Binder swaps against a Flavobacterium helix-turn-helix protein

The target is a helix-turn-helix protein from Flavobacterium: MTNQQLNVGAILTNYIEAKRIRRAALARKMGILLQSLLSYQKKASLQTDKLWELSHALEHNFFADIANQLPTKYTTTINAQAESQQKIADLELEIEKLKIEKEVLMDIVKAKL

The starting minibinder is: DKDEKRKKINKIIEFMMKRMQKLKEKAKNPKNRKIKKLAIKIIILLYQMVVILKKIAKKIKKK

In silico complex, binder last:
Amino acid sequence: MTNQQLNVGAILTNYIEAKRIRRAALARKMGILLQSLLSYQKKASLQTDKLWELSHALEHNFFADIANQLPTKYTTTINAQAESQQKIADLELEIEKLKIEKEVLMDIVKAKL
Amino acid sequence: DKDEKRKKINKIIEFMMKRMQKLKEKAKNPKNRKIKKLAIKIIILLYQMVVILKKIAKKIKKK
């Protein structure tokens, strides 16, 4: 059903080439063998902890690069939270409006005492 | 005049009852606890207003 393949190694390679990052220096910074880094660049998938380490080492959010390939209509926790906050604000305004309306009705009933 | 006031009150009651039912259905499976809590507060307020409106309509009928 999906017509787009995730290729994390390509994302990594494109960033390294675009920013002209020295692979040997990156490998030393991460405490890994250069051959391990080169192997990451060849893989379509990579363990999330390794991508996490790469993101910190390069101060680049590779997880955002992956997420941007997903349709924007897909929900996120942040999008759901923003929708929930707006709904909460709307409900709080409705409550205050109803409280005022209820007080008016109570005053009408009391006026007939 | 009094029949017109009672008809308007009954329409308002019907609207509030429909809104309470919709909120009850939405509150069955809330994804956010605060939204559920606020919906319940609105349901309670609507119920209280329906009770008051029924009292007003009853007094108009007696007069």
């Amino acid at each position: 059903m999906t017509n787009q393949q995730l290729n994390v190694g390509a994302i990594l390679t494109n960033y390294i080439e675009a920013k002209r990052i020295r692979r040997a220096a990156l490998a030393r910074k991460m405490g890994i063998l250069l051959q391990s880094l080169l192997s990451y660049q060849k893989k379509a998938s990579l363990q999330t902890d390794k991508l996490w380490e790469l993101s910190h080492a390069l101060e680049h959010n590779f997880f955002a690069d992956i997420a941007n390939q997903l349709p924007t209509k897909y929900t996120t926790t942040i999008n759901a939270q923003a929708e929930s906050q707006q709904k909460i604000a709307d409900l709080e305004l409705e409550i205050e409006k109803l409280k005022i309306e209820k007080e008016v009705l109570m005053d009408i009933v009391k006026a007939k005492l | 005049d009094k029949d017109e006031k009672r008809k308007k009150i009954n329409k308002i009651i019907e609207f509030m009852m429909k809104r309470m039912q919709k909120l009850k259905e939405k509150a069955k499976n809330p994804k956010n606890r605060k939204i559920k809590k606020l919906a319940i507060k609105i349901i309670i307020l609507l119920y209280q207003m329906v009770v008051i409106l029924k009292k007003i309509a009853k007094k108009i009928k007696k007069k």

All structures and binding effects here come from computed models, not measurements.

Round 1 begins with the starting design as the parent, or running best. The binder's first-helix Arg19 pairs with target Glu94, while its second-helix Ile35 and Leu38 cover the target from Ser84 to Ile95. What happens to binding with Arg19Trp, Ile35Val and Leu38Pro?

Prediction: Binding decreases sharply, and no reliable complex emerges. Proline probably disrupts the helix, though the other swaps may contribute.

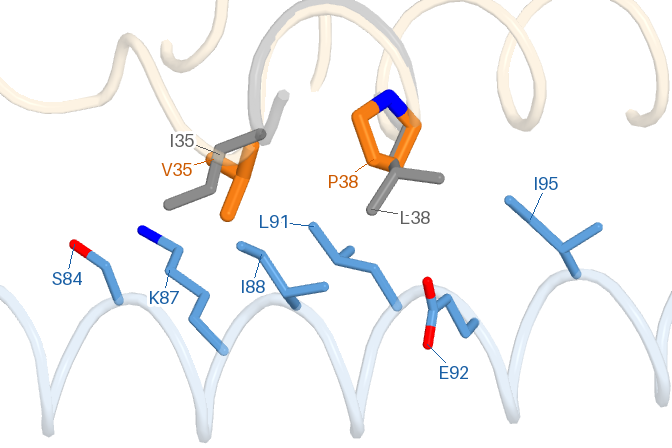
Leu38Pro and Ile35Val are overlaid on the parent's pose near target Ile88 and Leu91, with old side chains gray, new ones orange and target residues blue. Here and below, any dashes link polar atoms that lie close in one sampled model; the text goes by what most predictions agree on, which may be fewer bonds.

In round 2, how do Ile35Phe, Met49Ser and Leu53Ser affect binding strength? Along the second helix, Ile35 touches target Ser84, Lys87 and Ile88; Met49 touches Leu98, Glu101, Lys102 and Leu105; and Leu53 touches Leu105.

Prediction: Binding strength decreases. Phe35 shifts to target Leu91 and both serines only graze the target, suggesting lost hydrophobic cover around Leu105.

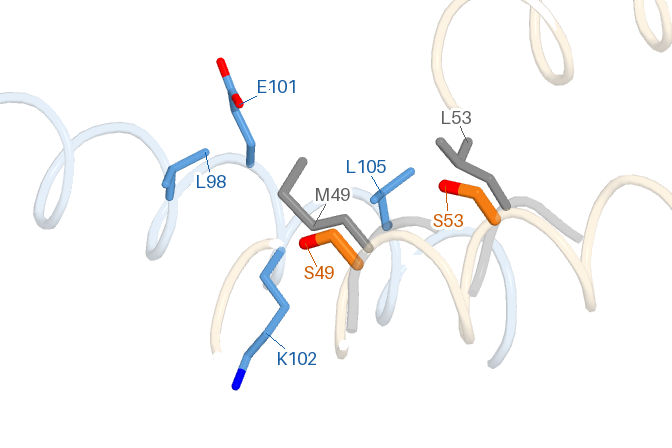
Met49Ser and Leu53Ser are shown with target Leu98, Lys102 and Leu105.

True or false: round 3's Leu38Glu, Ile52Tyr, Ile56Val and Lys63Leu weaken binding. Leu38 nestles among target Ile88, Leu91, Glu92 and Ile95. Ile52 meets target Leu105 and Met106, Ile56 meets Ile108 and Val109, and terminal Lys63 brushes Lys112.

Prediction: True, by a wide margin, and the pose becomes uncertain. One plausible cause is a negative charge among greasy side chains, beside target Glu92.

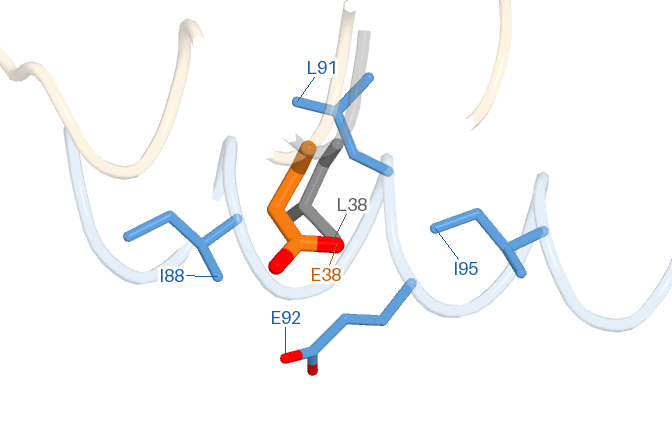
Leu38Glu is shown with target Ile88, Leu91, Glu92 and Ile95.

What do round 4's Lys34Ile, Ile42Asn and Leu53Trp do to binding? Lys34 touches target Ile88 and pairs with Glu92, Ile42 contacts Leu91, Glu94, Ile95 and Leu98, and Leu53 rests on Leu105.

Prediction: Binding holds steady, so the parent stays. The salt bridge disappears, but Ile34 and Trp53 keep their hydrophobic partners, and Asn42 hydrogen-bonds to the backbone of target Leu91. Position 42 apparently needs no large hydrophobe.

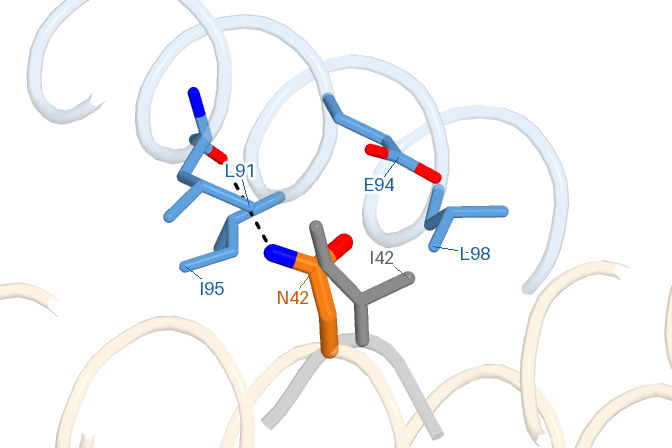
Ile42Asn is shown with target Leu91, Glu94, Ile95 and Leu98.

Suppose round 5's Leu46Ile, Met49Lys and Lys63Gly were present. Leu46 and Met49 share target Leu98, and Lys63 skims Lys112. Would this be a poorer binder?

Prediction: Yes, a much poorer one. Ile46 keeps its contact and Gly63 has none. Lys49 gains a salt bridge to target Glu101 but leaves Leu98. Its charge may sit badly beside target Lys102, though the contacts do not explain so large a drop.

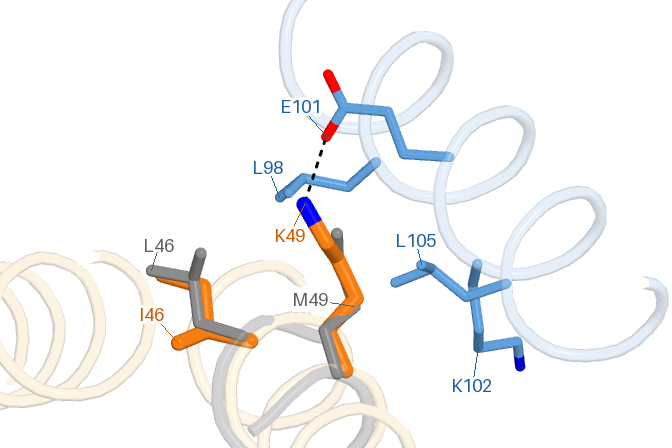
Met49Lys and Leu46Ile are shown with target Leu98, Glu101 and Lys102.

What is the expected outcome of round 6's Asn32Val, Lys34Met, Ile42Phe and Ile56Trp? Loop residue Asn32 grazes target Ser84 and Ile88, Lys34 pairs with Glu92, Ile42 faces Leu91 through Leu98, and Ile56 meets Ile108 and Val109.

Prediction: Probably greatly diminished binding, with no dependable pose. Bulky rings at 42 and 56 may crowd the helices apart.

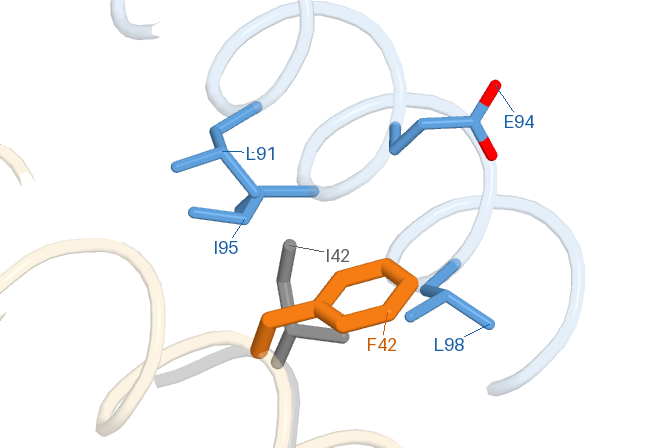
Ile42Phe is shown with target Leu91, Glu94, Ile95 and Leu98.

If round 7 introduces Arg19Tyr, Lys34Val and Lys41Leu, what happens to binding? Arg19 and Lys34 pair with target Glu94 and Glu92, and Lys41 lies against Ile95.

Prediction: Binding falls steeply, and the binder cannot be placed reliably. Removing three positive charges together may be costly, although losing Lys34 is tolerated in round 4.

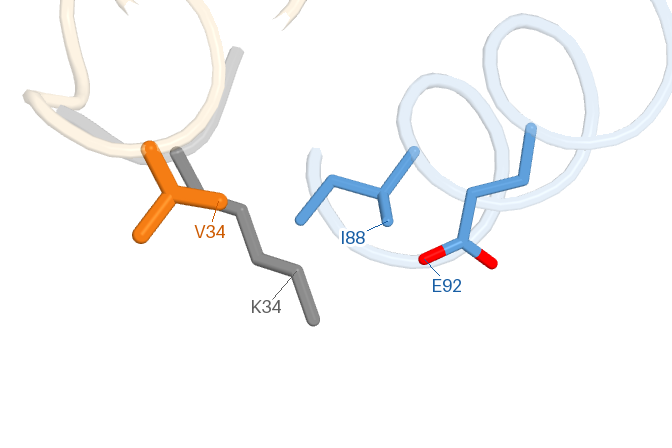
Lys34Val is overlaid on the parent's pose beside target Ile88 and Glu92.

What impact do round 8's Lys22Asp, Met49Asn and Lys63Gln have on binding strength? First-helix Lys22 has no lasting target contact, Met49 spans target Leu98 to Leu105, and Lys63 brushes Lys112.

Prediction: Binding strength increases, and this becomes the parent. Asn49 hydrogen-bonds to the backbone of target Leu98 and Lys102, Asp22 stays clear, and Gln63 grazes Leu113. The compact amide may anchor the helix where serine and lysine do not, but the credit belongs to the set.

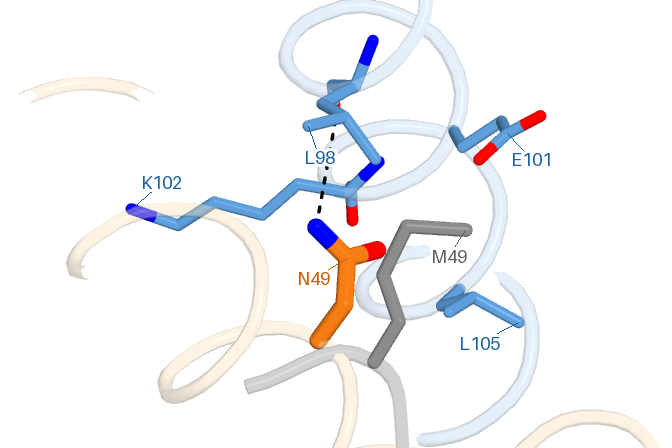
Met49Asn is shown with target Leu98, Lys102 and Leu105.

True or false: round 9's Leu38Ile, Leu45Tyr, Gln48Val and Asn49Met weaken binding. Leu38 lies between target Ile88 and Ile95, Leu45 touches Ile95, Leu98 and Lys99, and Gln48 and Asn49 both hydrogen-bond to Lys102.

Prediction: True, binding becomes far weaker, with no trustworthy pose. Methionine at 49 serves in the starting design, so altered packing at 38 and 45, or losing both polar anchors together, seems the likelier cause.

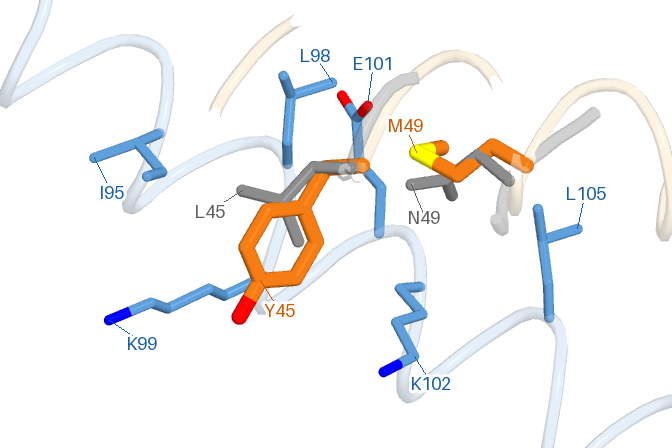
Asn49Met and Leu45Tyr are shown with target Ile95, Leu98, Lys99 and Lys102.

What do round 10's Lys26Glu, Lys34Arg, Ile42Ala and Lys59Leu do to binding? First-helix Lys26 has no stable partner. Here Lys34 touches target Ile88, Ile42 contacts Leu91, Glu94 and Ile95, and Lys59 hydrogen-bonds to the Val109 backbone.

Prediction: They strengthen binding, and all four join the parent. Glu26 and Arg34 form salt bridges with target Lys87 and Glu92, Leu59 rests on Leu113, and Ala42 makes only light contact. Gains at both ends plausibly outweigh thinner central packing, although binder Lys41 now sits near target Lys99.

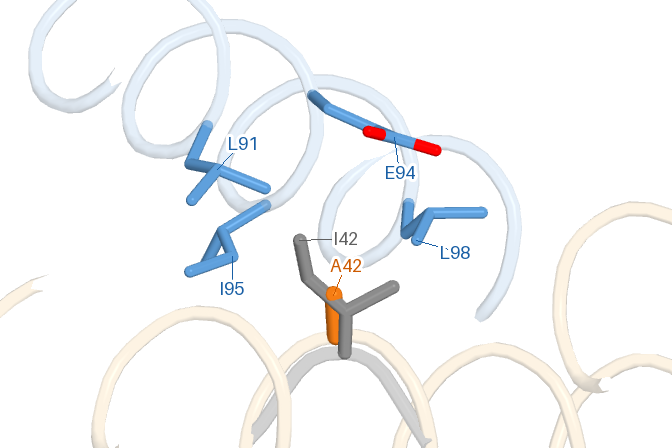
Ile42Ala is shown with target Leu91, Glu94, Ile95 and Leu98.

Suppose round 11's Gln21Ala, Lys41Glu and Ile43Val were present. Only Lys41 steadily touches the target, lying on Ile95 near the like-charged Lys99. Would binding be poorer?

Prediction: No, about as good as before, and the parent stays. Glu41 keeps target Ile95 and pairs with Lys99, while Ala21 and Val43 remain uninvolved. Water may blunt the value of this salt bridge.

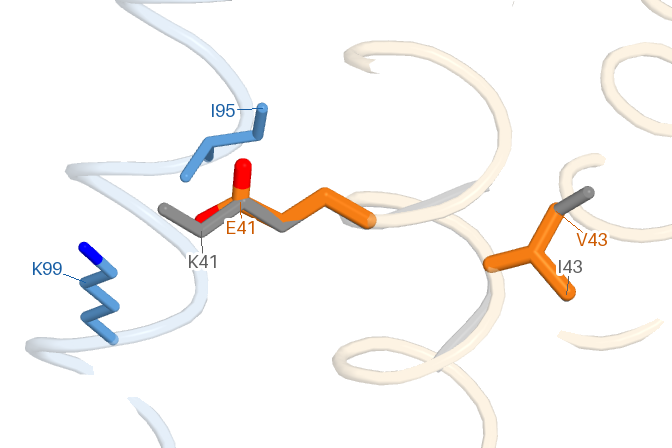
Lys41Glu and Ile43Val are shown with target Ile95 and Lys99.

What outcome is expected from round 12's Leu38Arg, Gln48Ile, Asn49Tyr and Ile60Trp? Leu38 occupies the target's Ile88 to Ile95 patch, Gln48 and Asn49 hydrogen-bond to Lys102, and Ile60 touches Leu113.

Prediction: Probably much weaker binding, with the pose unresolved. Arginine likely fits the hydrophobic patch poorly, and neither isoleucine nor tyrosine can mimic the lost amides.

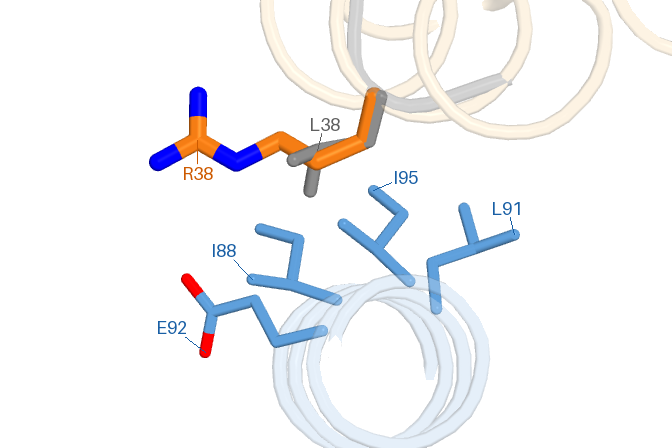
Leu38Arg is overlaid on the parent's pose among target Ile88, Leu91, Glu92 and Ile95.

When round 13 introduces Ile35Pro, Leu38Phe, Leu59Asp and Ile60Ala, what happens to binding? Ile35 and Leu38 flank target Ile88, while Leu59 and Ile60 share Leu113.

Prediction: Binding decreases greatly, and no convincing complex forms. Proline may distort the helix while the smaller side chains at 59 and 60 uncover target Leu113, so phenylalanine cannot be blamed alone.

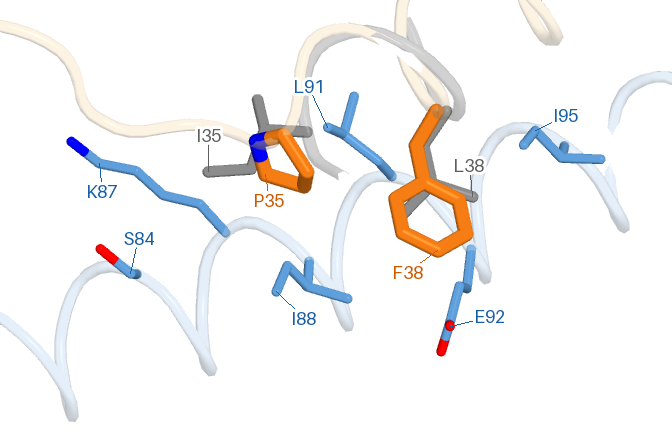
Leu38Phe and Ile35Pro are shown with target Ser84, Ile88, Leu91 and Ile95.

How do round 14's Arg19Ala, Leu23His and Gln63Ser affect binding strength? Arg19 pairs with target Glu94 but lies near Lys87, first-helix Leu23 grazes Leu91 and Glu94, and Gln63 skims Lys112 and Leu113.

Prediction: Binding strength is essentially unaffected, and the parent stays. Ala19 and Ser63 lose contact, while His23 hydrogen-bonds to target Glu94, perhaps standing in for the arginine.

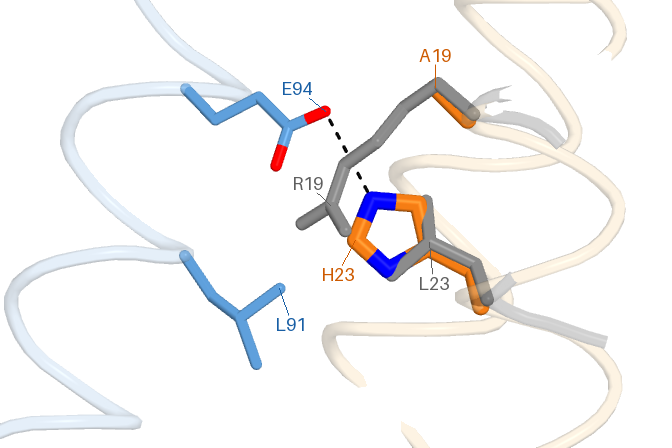
Leu23His and Arg19Ala are shown with target Leu91 and Glu94.

True or false: round 15's Asp1Ser, Lys41Glu, Ala42Thr and Lys58Glu weaken binding. Asp1 and Lys58 have no steady target partners, Lys41 rests on target Ile95 near Lys99, and Ala42 brushes Ile95 and Leu98.

Prediction: False; binding barely shifts, and the parent stays. Glu41 again pairs with target Lys99, Thr42 touches Glu94, and the other two stay clear. Position 42 seems to accept various modest side chains.

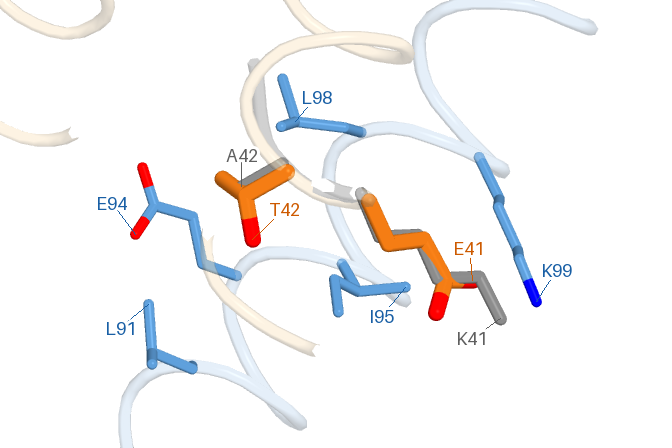
Lys41Glu and Ala42Thr are shown with target Glu94, Ile95 and Lys99.

What do round 16's Arg34His, Lys41Pro, Ile52Lys and Leu59Phe do to binding? Arg34 pairs with target Glu92, Lys41 touches Ile95, Ile52 covers Leu105 and Met106, and Leu59 meets Leu113.

Prediction: They weaken binding severely. His34 trades its salt bridge for a hydrogen bond to target Ser84, Pro41 scarcely reaches Ile95, Lys52 lies on Leu105, Met106 and Val109, and Phe59 moves to Lys112. Binder Ile35 loses its packing, suggesting that proline bends the helix; charge on a hydrophobic patch may also hurt.

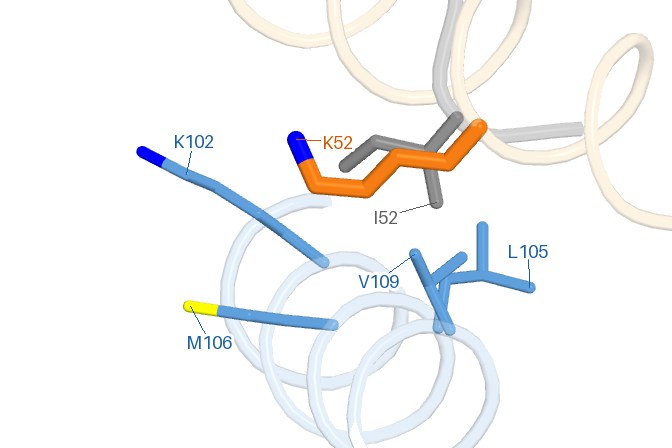
Ile52Lys is shown with target Lys102, Leu105, Met106 and Val109.

The best design overall comes from round 10 and also carries round 8's swaps. It has a confidently modelled interface and is predicted to bind better than the start: DKDEKRKKINKIIEFMMKRMQDLKEEAKNPKNRRIKKLAIKAIILLYQNVVILKKIAKLIKKQ

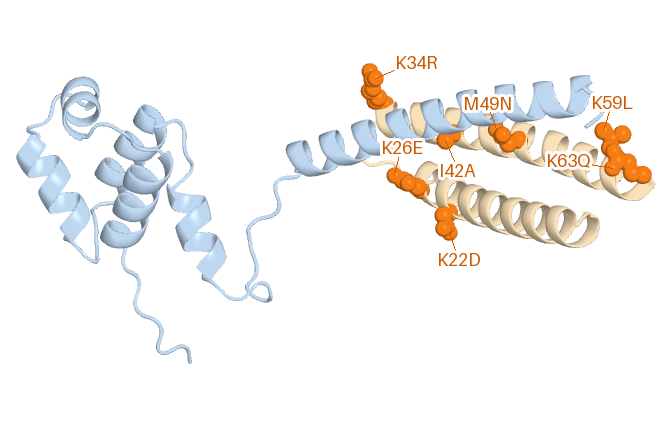
The final complex shows the target in pale blue, the binder in pale orange and the changed side chains as orange spheres.

The predictions favor an unbroken second helix laying aliphatic side chains along the target's hydrophobic stripe. Binder Ile35 and Leu38 cover target Ile88, with Leu38 also reaching Leu91 and Ile95. Binder Leu45 and Leu46 cover Leu98, Ile52, Leu53 and Ile56 span Leu105 to Val109, and Leu59 and Ile60 meet Leu113. Every variant replacing Leu38 fares far worse, though always with other swaps present.

The favored polar residues are binder Gln48 and Asn49 at target Lys102, Glu26 opposite Lys87, Arg34 opposite Glu92, and a hydrogen-bond donor such as Arg19 for Glu94. Position 42 appears to suit a small or moderate side chain, and 41 accepts either charge. The models argue against helical prolines, charges at 38 or 52, a large ring at 42, and shrinking 49 and 53 to serine together.